# Tuning a nanobody against an S1 peptidase

The target is a protein from Alphaproteobacteria annotated as peptidase S1, possibly a single domain of it. The site is mostly strand, bordered by loops and a short helical stretch.

Target sequence: MACPDYRLYGTEYSFSGQQAYQAIGFPVAAGGSSRLSSCGIRFLSDTGDGYVTQAPDFTFTINKLSGYQLEFRVESECDAVLVINTGDANWYYDDDDAGNIDPQIRLTRPSEGIYDVWIGTYDGKTCSARLIVETF

Starting nanobody (VHH): QVQLQESGGGLVQPGGSLRLSCTASESPYRIAFMGWYRQISGKERELVARISSNGIFIDYSDSVKGRFTITRDNTKNTVYLQMNSLKRGDTAVYYCNALIIVGRGLEDIWGQGTQVTVSS

Computed backbone of the complex, before any changes:
Amino acid sequence: MACPDYRLYGTEYSFSGQQAYQAIGFPVAAGGSSRLSSCGIRFLSDTGDGYVTQAPDFTFTINKLSGYQLEFRVESECDAVLVINTGDANWYYDDDDAGNIDPQIRLTRPSEGIYDVWIGTYDGKTCSARLIVETF
Amino acid sequence: QVQLQESGGGLVQPGGSLRLSCTASESPYRIAFMGWYRQISGKERELVARISSNGIFIDYSDSVKGRFTITRDNTKNTVYLQMNSLKRGDTAVYYCNALIIVGRGLEDIWGQGTQVTVSS
Repeated sequence: MACPDYRLYGTEYSFSGQQAYQAIGFPVAAGGSSRLSSCGIRFLSDTGDGYVTQAPDFTFTINKLSGYQLEFRVESECDAVLVINTGDANWYYDDDDAGNIDPQIRLTRPSEGIYDVWIGTYDGKTCSARLIVETF
Repeated sequence: QVQLQESGGGLVQPGGSLRLSCTASESPYRIAFMGWYRQISGKERELVARISSNGIFIDYSDSVKGRFTITRDNTKNTVYLQMNSLKRGDTAVYYCNALIIVGRGLEDIWGQGTQVTVSS
């Protein structure tokens, strides 16, 4: 209803860790009306607020991740926020508070499976953004 | 739950062509990739080709690039492997594979295997 729900599907893509080694970019409209602080989500990373949609913007299926780190980052001109629910059903958050550093989440031992990704905004306005998915 | 129906193998001369097909049964599980692995006698099963559900991401083994083409019929959960310029070294049992999504994880589903023999 008013909270992000990883059981809903975003736009679906499937790829391997090796395919993301070349970095894959996805255009997206950052935003939404679901306020994170109202949702009782426990993030394993940084914590904070922002507005996302209820459904993810993307639902990725990623396999062959052994030996890779997996990074999600957002390029935008606005105060974007990045939320991920991983294959282990863990929540991660980042924003761009740290002095012009776009939101970025890097997983050092990523599990194979589903990654639901929301790209939102801190103030609830909509802005154009680009999600980058890359393995190292 | 997901069942794979394979067809198209057989005997062919070197330089010839075959087309394999594989159809996944309807099921509530979503499919991330479909494709083909093969097992050459005396060797481990190896990827031949696979294609993501939306067709954007395709993998080929180096040994078949330029000779084999995988395609997907989005309306039928069916993939096809067009095998051209077949060589004696392509003789193997070819297994259809589907990587399905179960919960937040992934499971491999395998077909029964189809013999392809390249021989004069």

All structures and binding outcomes here come from computer models, not measurements. Numbering runs sequentially along each chain and follows no antibody scheme. Substitutions are always in the binder, whose binding loops are CDR1, CDR2 and CDR3.

## Trial 1

Asparagine 54 to methionine in CDR2 comes with leucine 106 to threonine in CDR3. Asn54 hydrogen-bonds to the backbone of target Glu12, and Leu106 packs against target Thr61 and Gly113.

The pair severely compromises predicted affinity relative to the start. No reliable complex emerges, and either the missing amide or the more polar residue at 106 could be responsible.

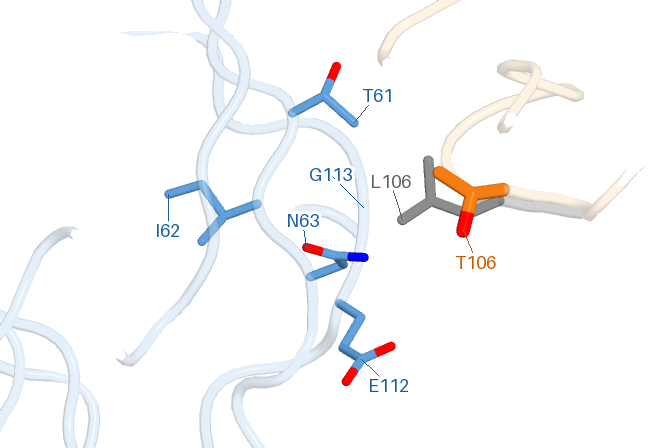
Leucine 106 to threonine near target Thr61 and Gly113, with the old side chain gray, the new one orange and target residues blue. Here and below, any dashes link polar atoms that lie close in one sampled model; the discussion ignores those that don't recur across predictions.

## Trial 2

This trial combines phenylalanine 33 to histidine in CDR1 with glycine 103 to arginine in CDR3. Phe33 rests on target Ser14 and Phe15, while Gly103 grazes target Ile114.

Together they are expected to weaken binding greatly, and the binder's placement becomes uncertain. Histidine is more polar than phenylalanine and arginine may crowd the loop, but their effects cannot be separated.

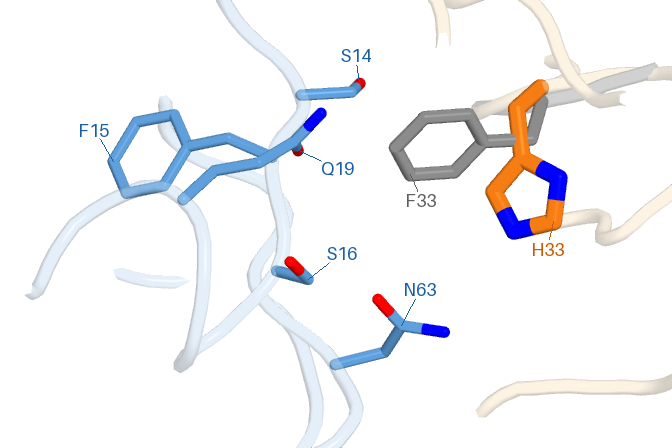
Phenylalanine 33 to histidine, overlaid on the earlier pose, near target Ser14 and Phe15.

## Trial 3

The substitution is leucine 106 to valine, at the CDR3 position that packs against target Thr61 and Gly113.

Modeling suggests that the binder gains affinity, and Val106 is carried forward. It only brushes target Thr61, Glu112 and Gly113, so extra contact does not explain the gain. A compact hydrophobic side chain may let the loop settle more easily.

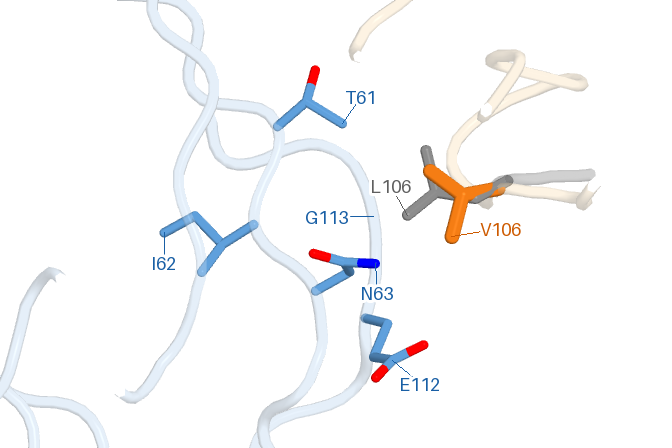
Leucine 106 to valine near target Thr61, Glu112 and Gly113.

## Trial 4

Phenylalanine 33 to tyrosine accompanies valine 106 to isoleucine. Phe33 lies on target Ser14 and Phe15, and Val106 lightly touches target Thr61, Glu112 and Gly113.

These substitutions sharply reduce predicted affinity compared with the best design so far, leaving no trustworthy pose. Both add bulk, so crowding at either position is possible.

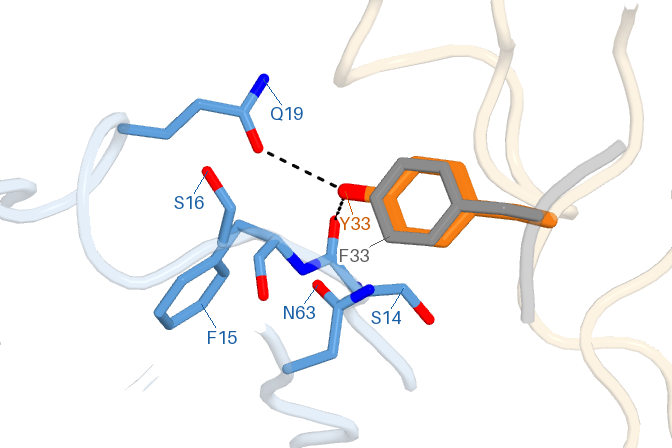
Phenylalanine 33 to tyrosine near target Ser14, Phe15 and Asn63.

## Trial 5

Leucine 99 to tyrosine changes a CDR3 residue that packs against target Asn63.

This is expected to weaken binding greatly. Tyr99 packs on target Thr61 and Asn63 and hydrogen-bonds to Glu112, and CDR1 gains contacts too. However, binder Ile101 leaves target Thr61, and binder Arg104 loses hydrogen bonds to the backbones of target Asn85 and Ile114. The ring may win its contacts by displacing the rest of CDR3.

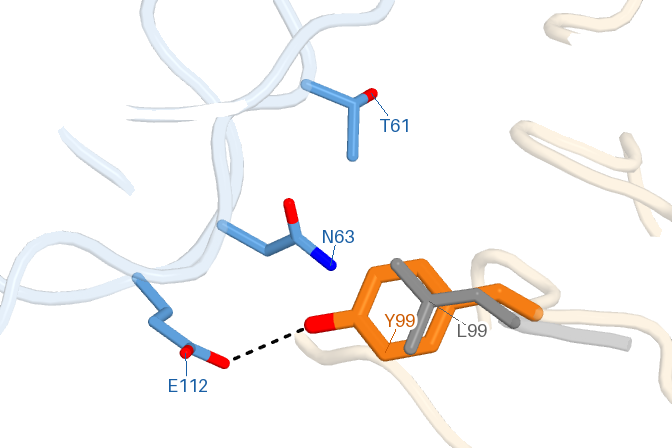
Leucine 99 to tyrosine near target Thr61, Asn63 and Glu112.

## Trial 6

Phenylalanine 57 to proline in CDR2 is paired with glycine 103 to valine. Phe57 packs against target Tyr13, Phe15, Gln19 and Ile24, while Gly103 skims target Ile114.

In the model, the binder loses much of its affinity and finds no dependable pose. Proline removes an aromatic ring, and both substitutions restrict the backbone, so either could be at fault.

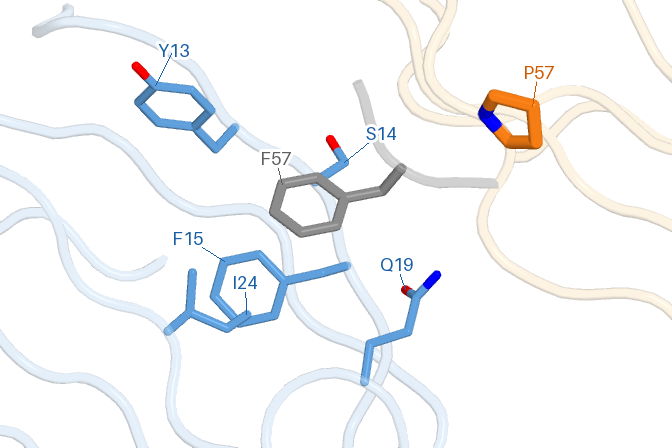
Phenylalanine 57 to proline, overlaid on the earlier pose, near target Tyr13, Phe15, Gln19 and Ile24.

## Trial 7

The substitution is arginine 104 to asparagine in CDR3. Arg104 forms a salt bridge with target Asp116 and packs on Tyr6, Gly87 and Ile114. It also hydrogen-bonds to the target's Asn85 side chain and the backbones of Asn85, Thr86 and Ile114.

The change severely compromises predicted affinity, and no convincing complex forms. Asparagine is polar but short and neutral, so it probably cannot sustain this network.

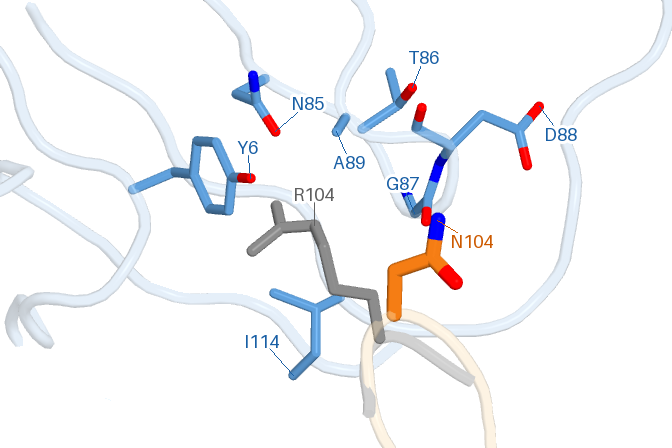
Arginine 104 to asparagine, overlaid on the earlier pose, near target Tyr6, Asn85, Thr86 and Ile114.

## Trial 8

Leucine 99 to asparagine puts an amide where leucine packs against target Asn63.

Binding is expected to be much weaker. Asn99 hardly reaches target Asn63, although binder Phe33 now packs there. Even beside a polar target residue, nonpolar packing seems more useful here than a short amide.

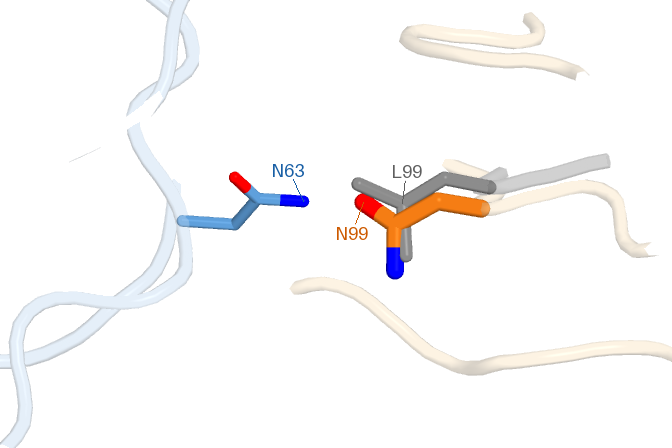
Leucine 99 to asparagine near target Asn63.

## Trial 9

Arginine 104 to methionine replaces the residue that pairs with target Asp116 and hydrogen-bonds around Asn85 and Thr86.

Modeling suggests a large loss of affinity, with no reliable placement. Methionine is long and flexible but lacks arginine's charge and side-chain hydrogen-bond donors, so reach alone appears insufficient.

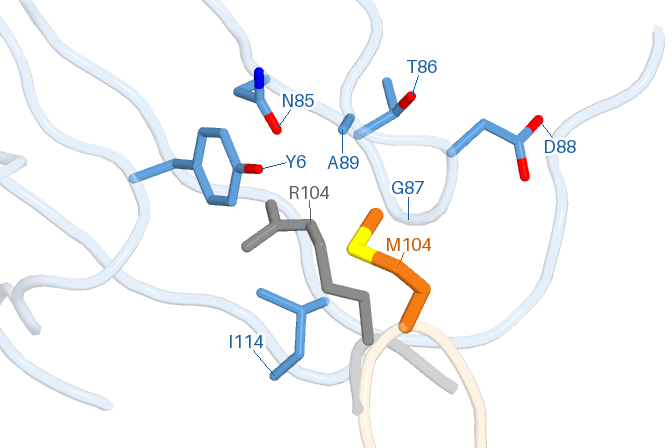
Arginine 104 to methionine, overlaid on the earlier pose, near target Tyr6, Asn85, Thr86 and Ile114.

## Trial 10

Phenylalanine 57 to alanine trims the side chain lying against target Tyr13, Phe15, Gln19 and Ile24.

The substitution greatly lowers predicted affinity, and the pose is unresolved. A methyl group probably cannot cover this largely hydrophobic patch. Losing the ring could also account for trial 6.

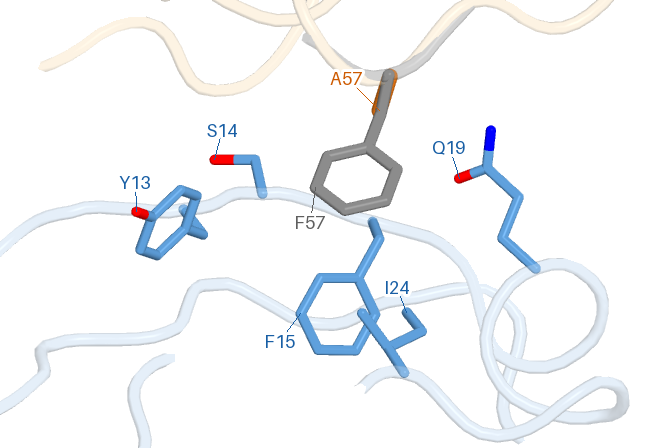
Phenylalanine 57 to alanine, overlaid on the earlier pose, near target Tyr13, Phe15, Gln19 and Ile24.

## Trial 11

Glycine 105 to lysine adds a charged side chain in CDR3, where glycine just grazes target Glu112 and Gly113.

This is expected to improve binding, and Lys105 joins Val106 in the best design so far. The lysine forms a salt bridge with target Asp88. Its long, positive side chain likely suits this acidic edge of the site.

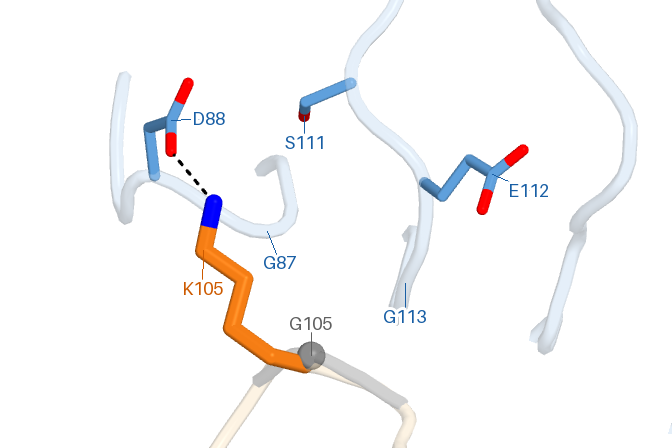
Glycine 105 to lysine near target Asp88, Glu112 and Gly113.

## Trial 12

Arginine 30 to tyrosine in CDR1 comes with arginine 104 to tryptophan. Arg30 packs on target Tyr9 and Glu12, hydrogen-bonding to the former and forming a salt bridge with the latter. Arg104 pairs with target Asp116 amid its hydrogen-bond network.

The binder loses much of its modeled affinity and has no credible pose. Neither aromatic can replace a salt bridge. Earlier trials suggest that losing Arg104 could suffice, leaving the effect of Tyr30 unknown.

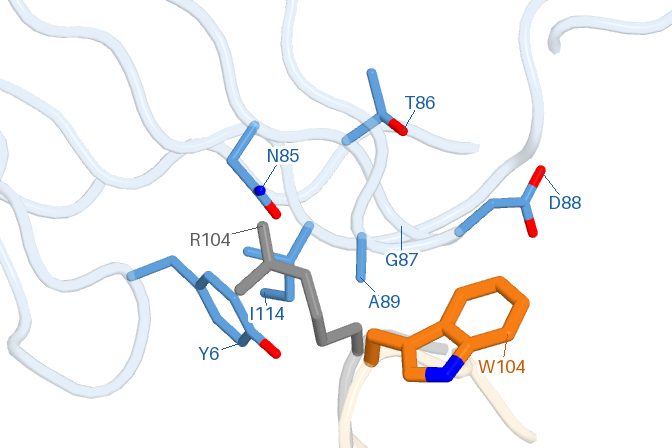
Arginine 104 to tryptophan, overlaid on the earlier pose, near target Tyr6, Asn85, Thr86 and Ile114.

## Trial 13

Both substitutions are in CDR1: arginine 30 to threonine and alanine 32 to leucine. Arg30 engages target Tyr9 and Glu12, while Ala32 sits against target Thr61.

The pair severely compromises predicted affinity, with no dependable complex. The cause could be the lost charge pairing, crowding by leucine, or both.

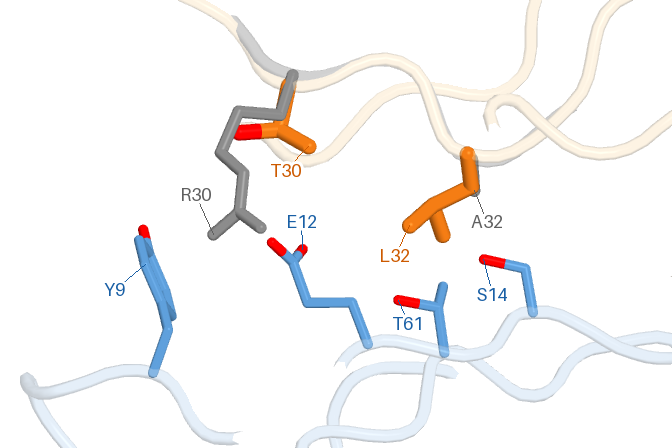
Arginine 30 to threonine and alanine 32 to leucine, overlaid on the earlier pose, near target Tyr9, Glu12, Ser14 and Thr61.

## Trial 14

Valine 106 to isoleucine is now tried alone. Val106 makes glancing contact with target Thr61, Asn63, Glu112 and Gly113.

The substitution is expected to weaken binding, so valine stays. Ile106 packs more firmly on target Asn63 and Glu112, to no benefit. Leucine also fares worse than valine, suggesting that this spot prefers a smaller side chain.

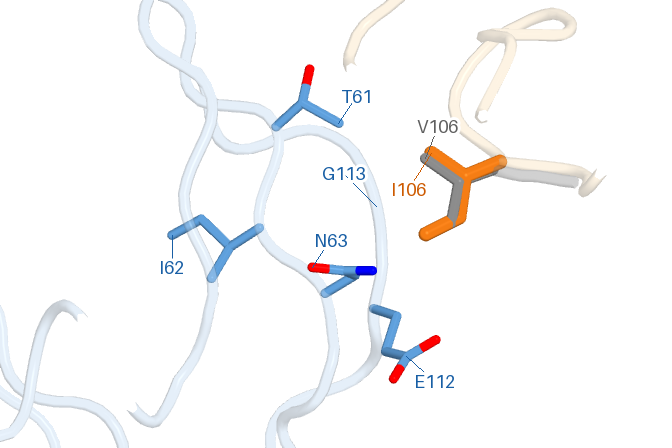
Valine 106 to isoleucine near target Thr61, Asn63, Glu112 and Gly113.

## Trial 15

Leucine 99 to methionine swaps the branched side chain against target Asn63 for an unbranched one.

Modeling suggests a steep loss of affinity, and the binder cannot be placed reliably. The known contacts do not explain so large an effect from so conservative a change.

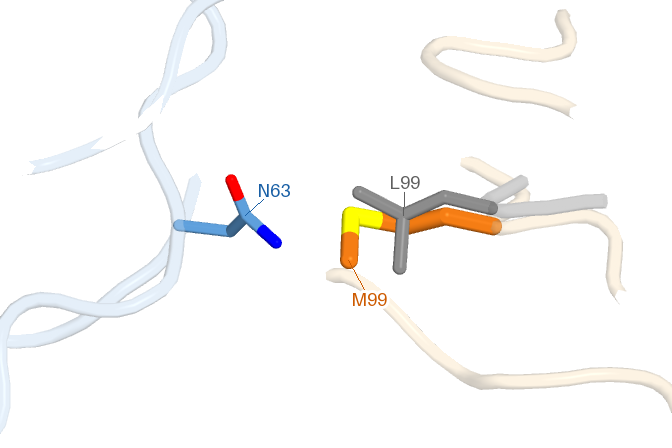
Leucine 99 to methionine near target Asn63.

## Trial 16

Arginine 50 to glutamine in CDR2 is combined with leucine 99 to methionine. Arg50 hydrogen-bonds to target Asn63, and Leu99 packs against the same residue.

The pair boosts predicted affinity, and both are carried forward. Gln50 keeps the hydrogen bond and Met99 keeps the packing. Binder Ala32 and Ser52 gain contacts with target Ser14, and binder Phe33 with target Asn63. Meanwhile, binder Asn54, Ile56 and Ile101 release target Glu12, Tyr13 and Thr61, respectively.

Comparison with trial 15 shows that Gln50 helps when Met99 is present, though it is never tried with Leu99. It may make room near target Asn63 or ease repulsion from target Lys64, which lies close to Arg50 in the starting model.

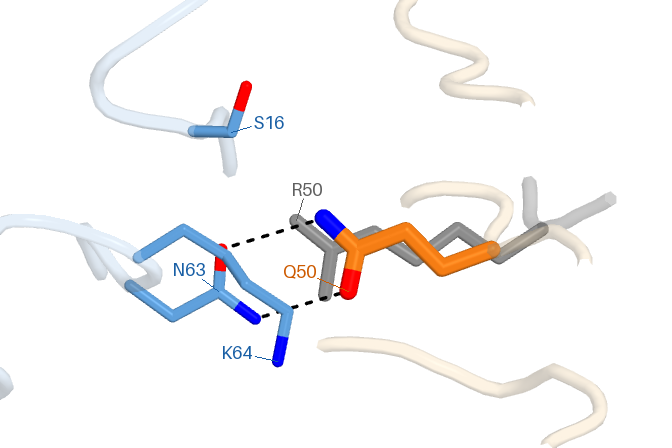
Arginine 50 to glutamine near target Ser16, Asn63 and Lys64.

## Trial 17

Arginine 30 to threonine accompanies phenylalanine 33 to leucine. Arg30 packs on target Tyr9 and forms a salt bridge with Glu12. Phe33 now spans target Ser14, Phe15, Thr61 and Asn63.

Binding is expected to weaken greatly, and no trustworthy pose remains. A charge and an aromatic ring disappear together, so neither can be singled out.

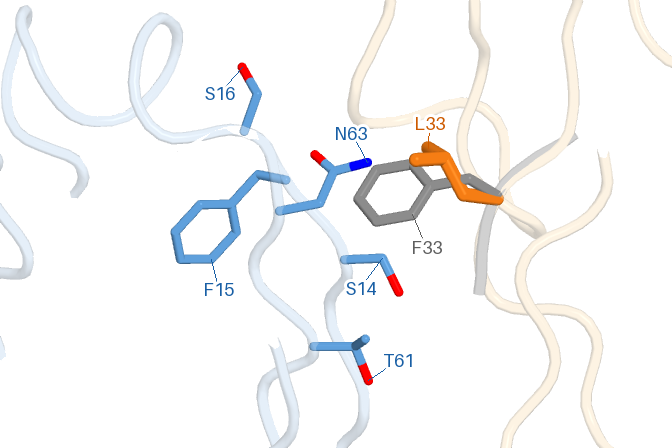
Phenylalanine 33 to leucine, overlaid on the earlier pose, near target Ser14, Phe15, Thr61 and Asn63.

## Trial 18

Arginine 104 to asparagine returns in the updated design. Here Arg104 pairs with target Asp116, packs on Tyr6, and hydrogen-bonds to Asn85 and the backbones of Tyr6 and Thr86.

The model indicates a large loss of affinity. Asn104 merely brushes target Tyr6, Gly87 and Ile114, without the salt bridge or hydrogen bonds. The other substitutions apparently cannot compensate.

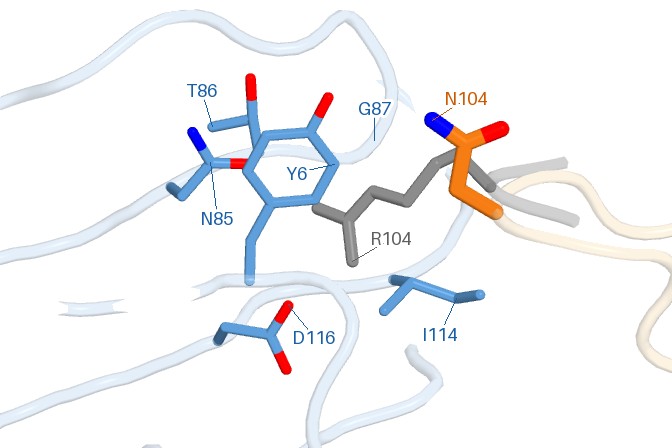
Arginine 104 to asparagine near target Tyr6, Asn85, Thr86 and Asp116.

## The resulting design

The best design overall comes from trial 16 and carries Gln50, Met99, Lys105 and Val106. It is predicted to bind far better than the start, with a confidently modeled interface.

Final sequence: QVQLQESGGGLVQPGGSLRLSCTASESPYRIAFMGWYRQISGKERELVAQISSNGIFIDYSDSVKGRFTITRDNTKNTVYLQMNSLKRGDTAVYYCNAMIIVGRKVEDIWGQGTQVTVSS

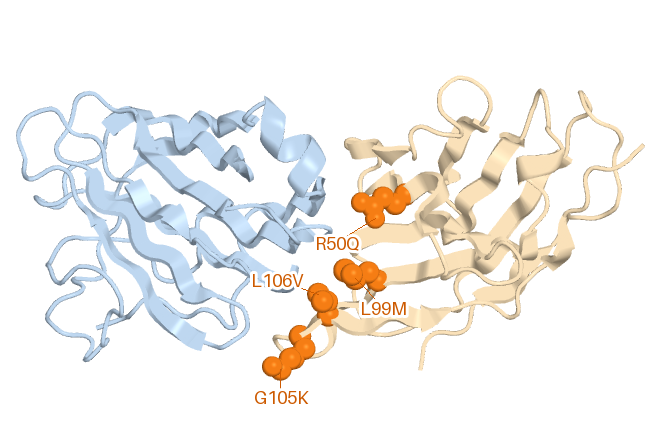
The final complex, with the target pale blue, the binder pale orange and side chains that differ from the start as orange spheres.

## What the target wants from a binder

The predictions favor a long, positive hydrogen-bond donor at binder position 104, facing target Asp116, Asn85 and Thr86. They also favor a large hydrophobic ring at 57, over target Phe15, Gln19 and Ile24. Binder Arg30 against target Glu12 and Phe33 over target Ser14 and Phe15 look worth keeping, although both are only changed alongside other positions.

Around target Asn63, the models prefer neutral Gln50 together with nonpolar Met99. They also favor compact valine at 106 and lysine at 105, though the lysine's salt bridge to target Asp88 is not evident in the final model. Untested supporting contacts there link binder Tyr37 and Leu47 to target Lys64, and binder Ile58 and Asp59 to target Gln19.

The predictions argue against removing the charge at 104, shrinking 57 or enlarging 106. At 99, they disfavor tyrosine and asparagine, as well as methionine while Arg50 remains. Added contacts alone do not ensure better predicted binding.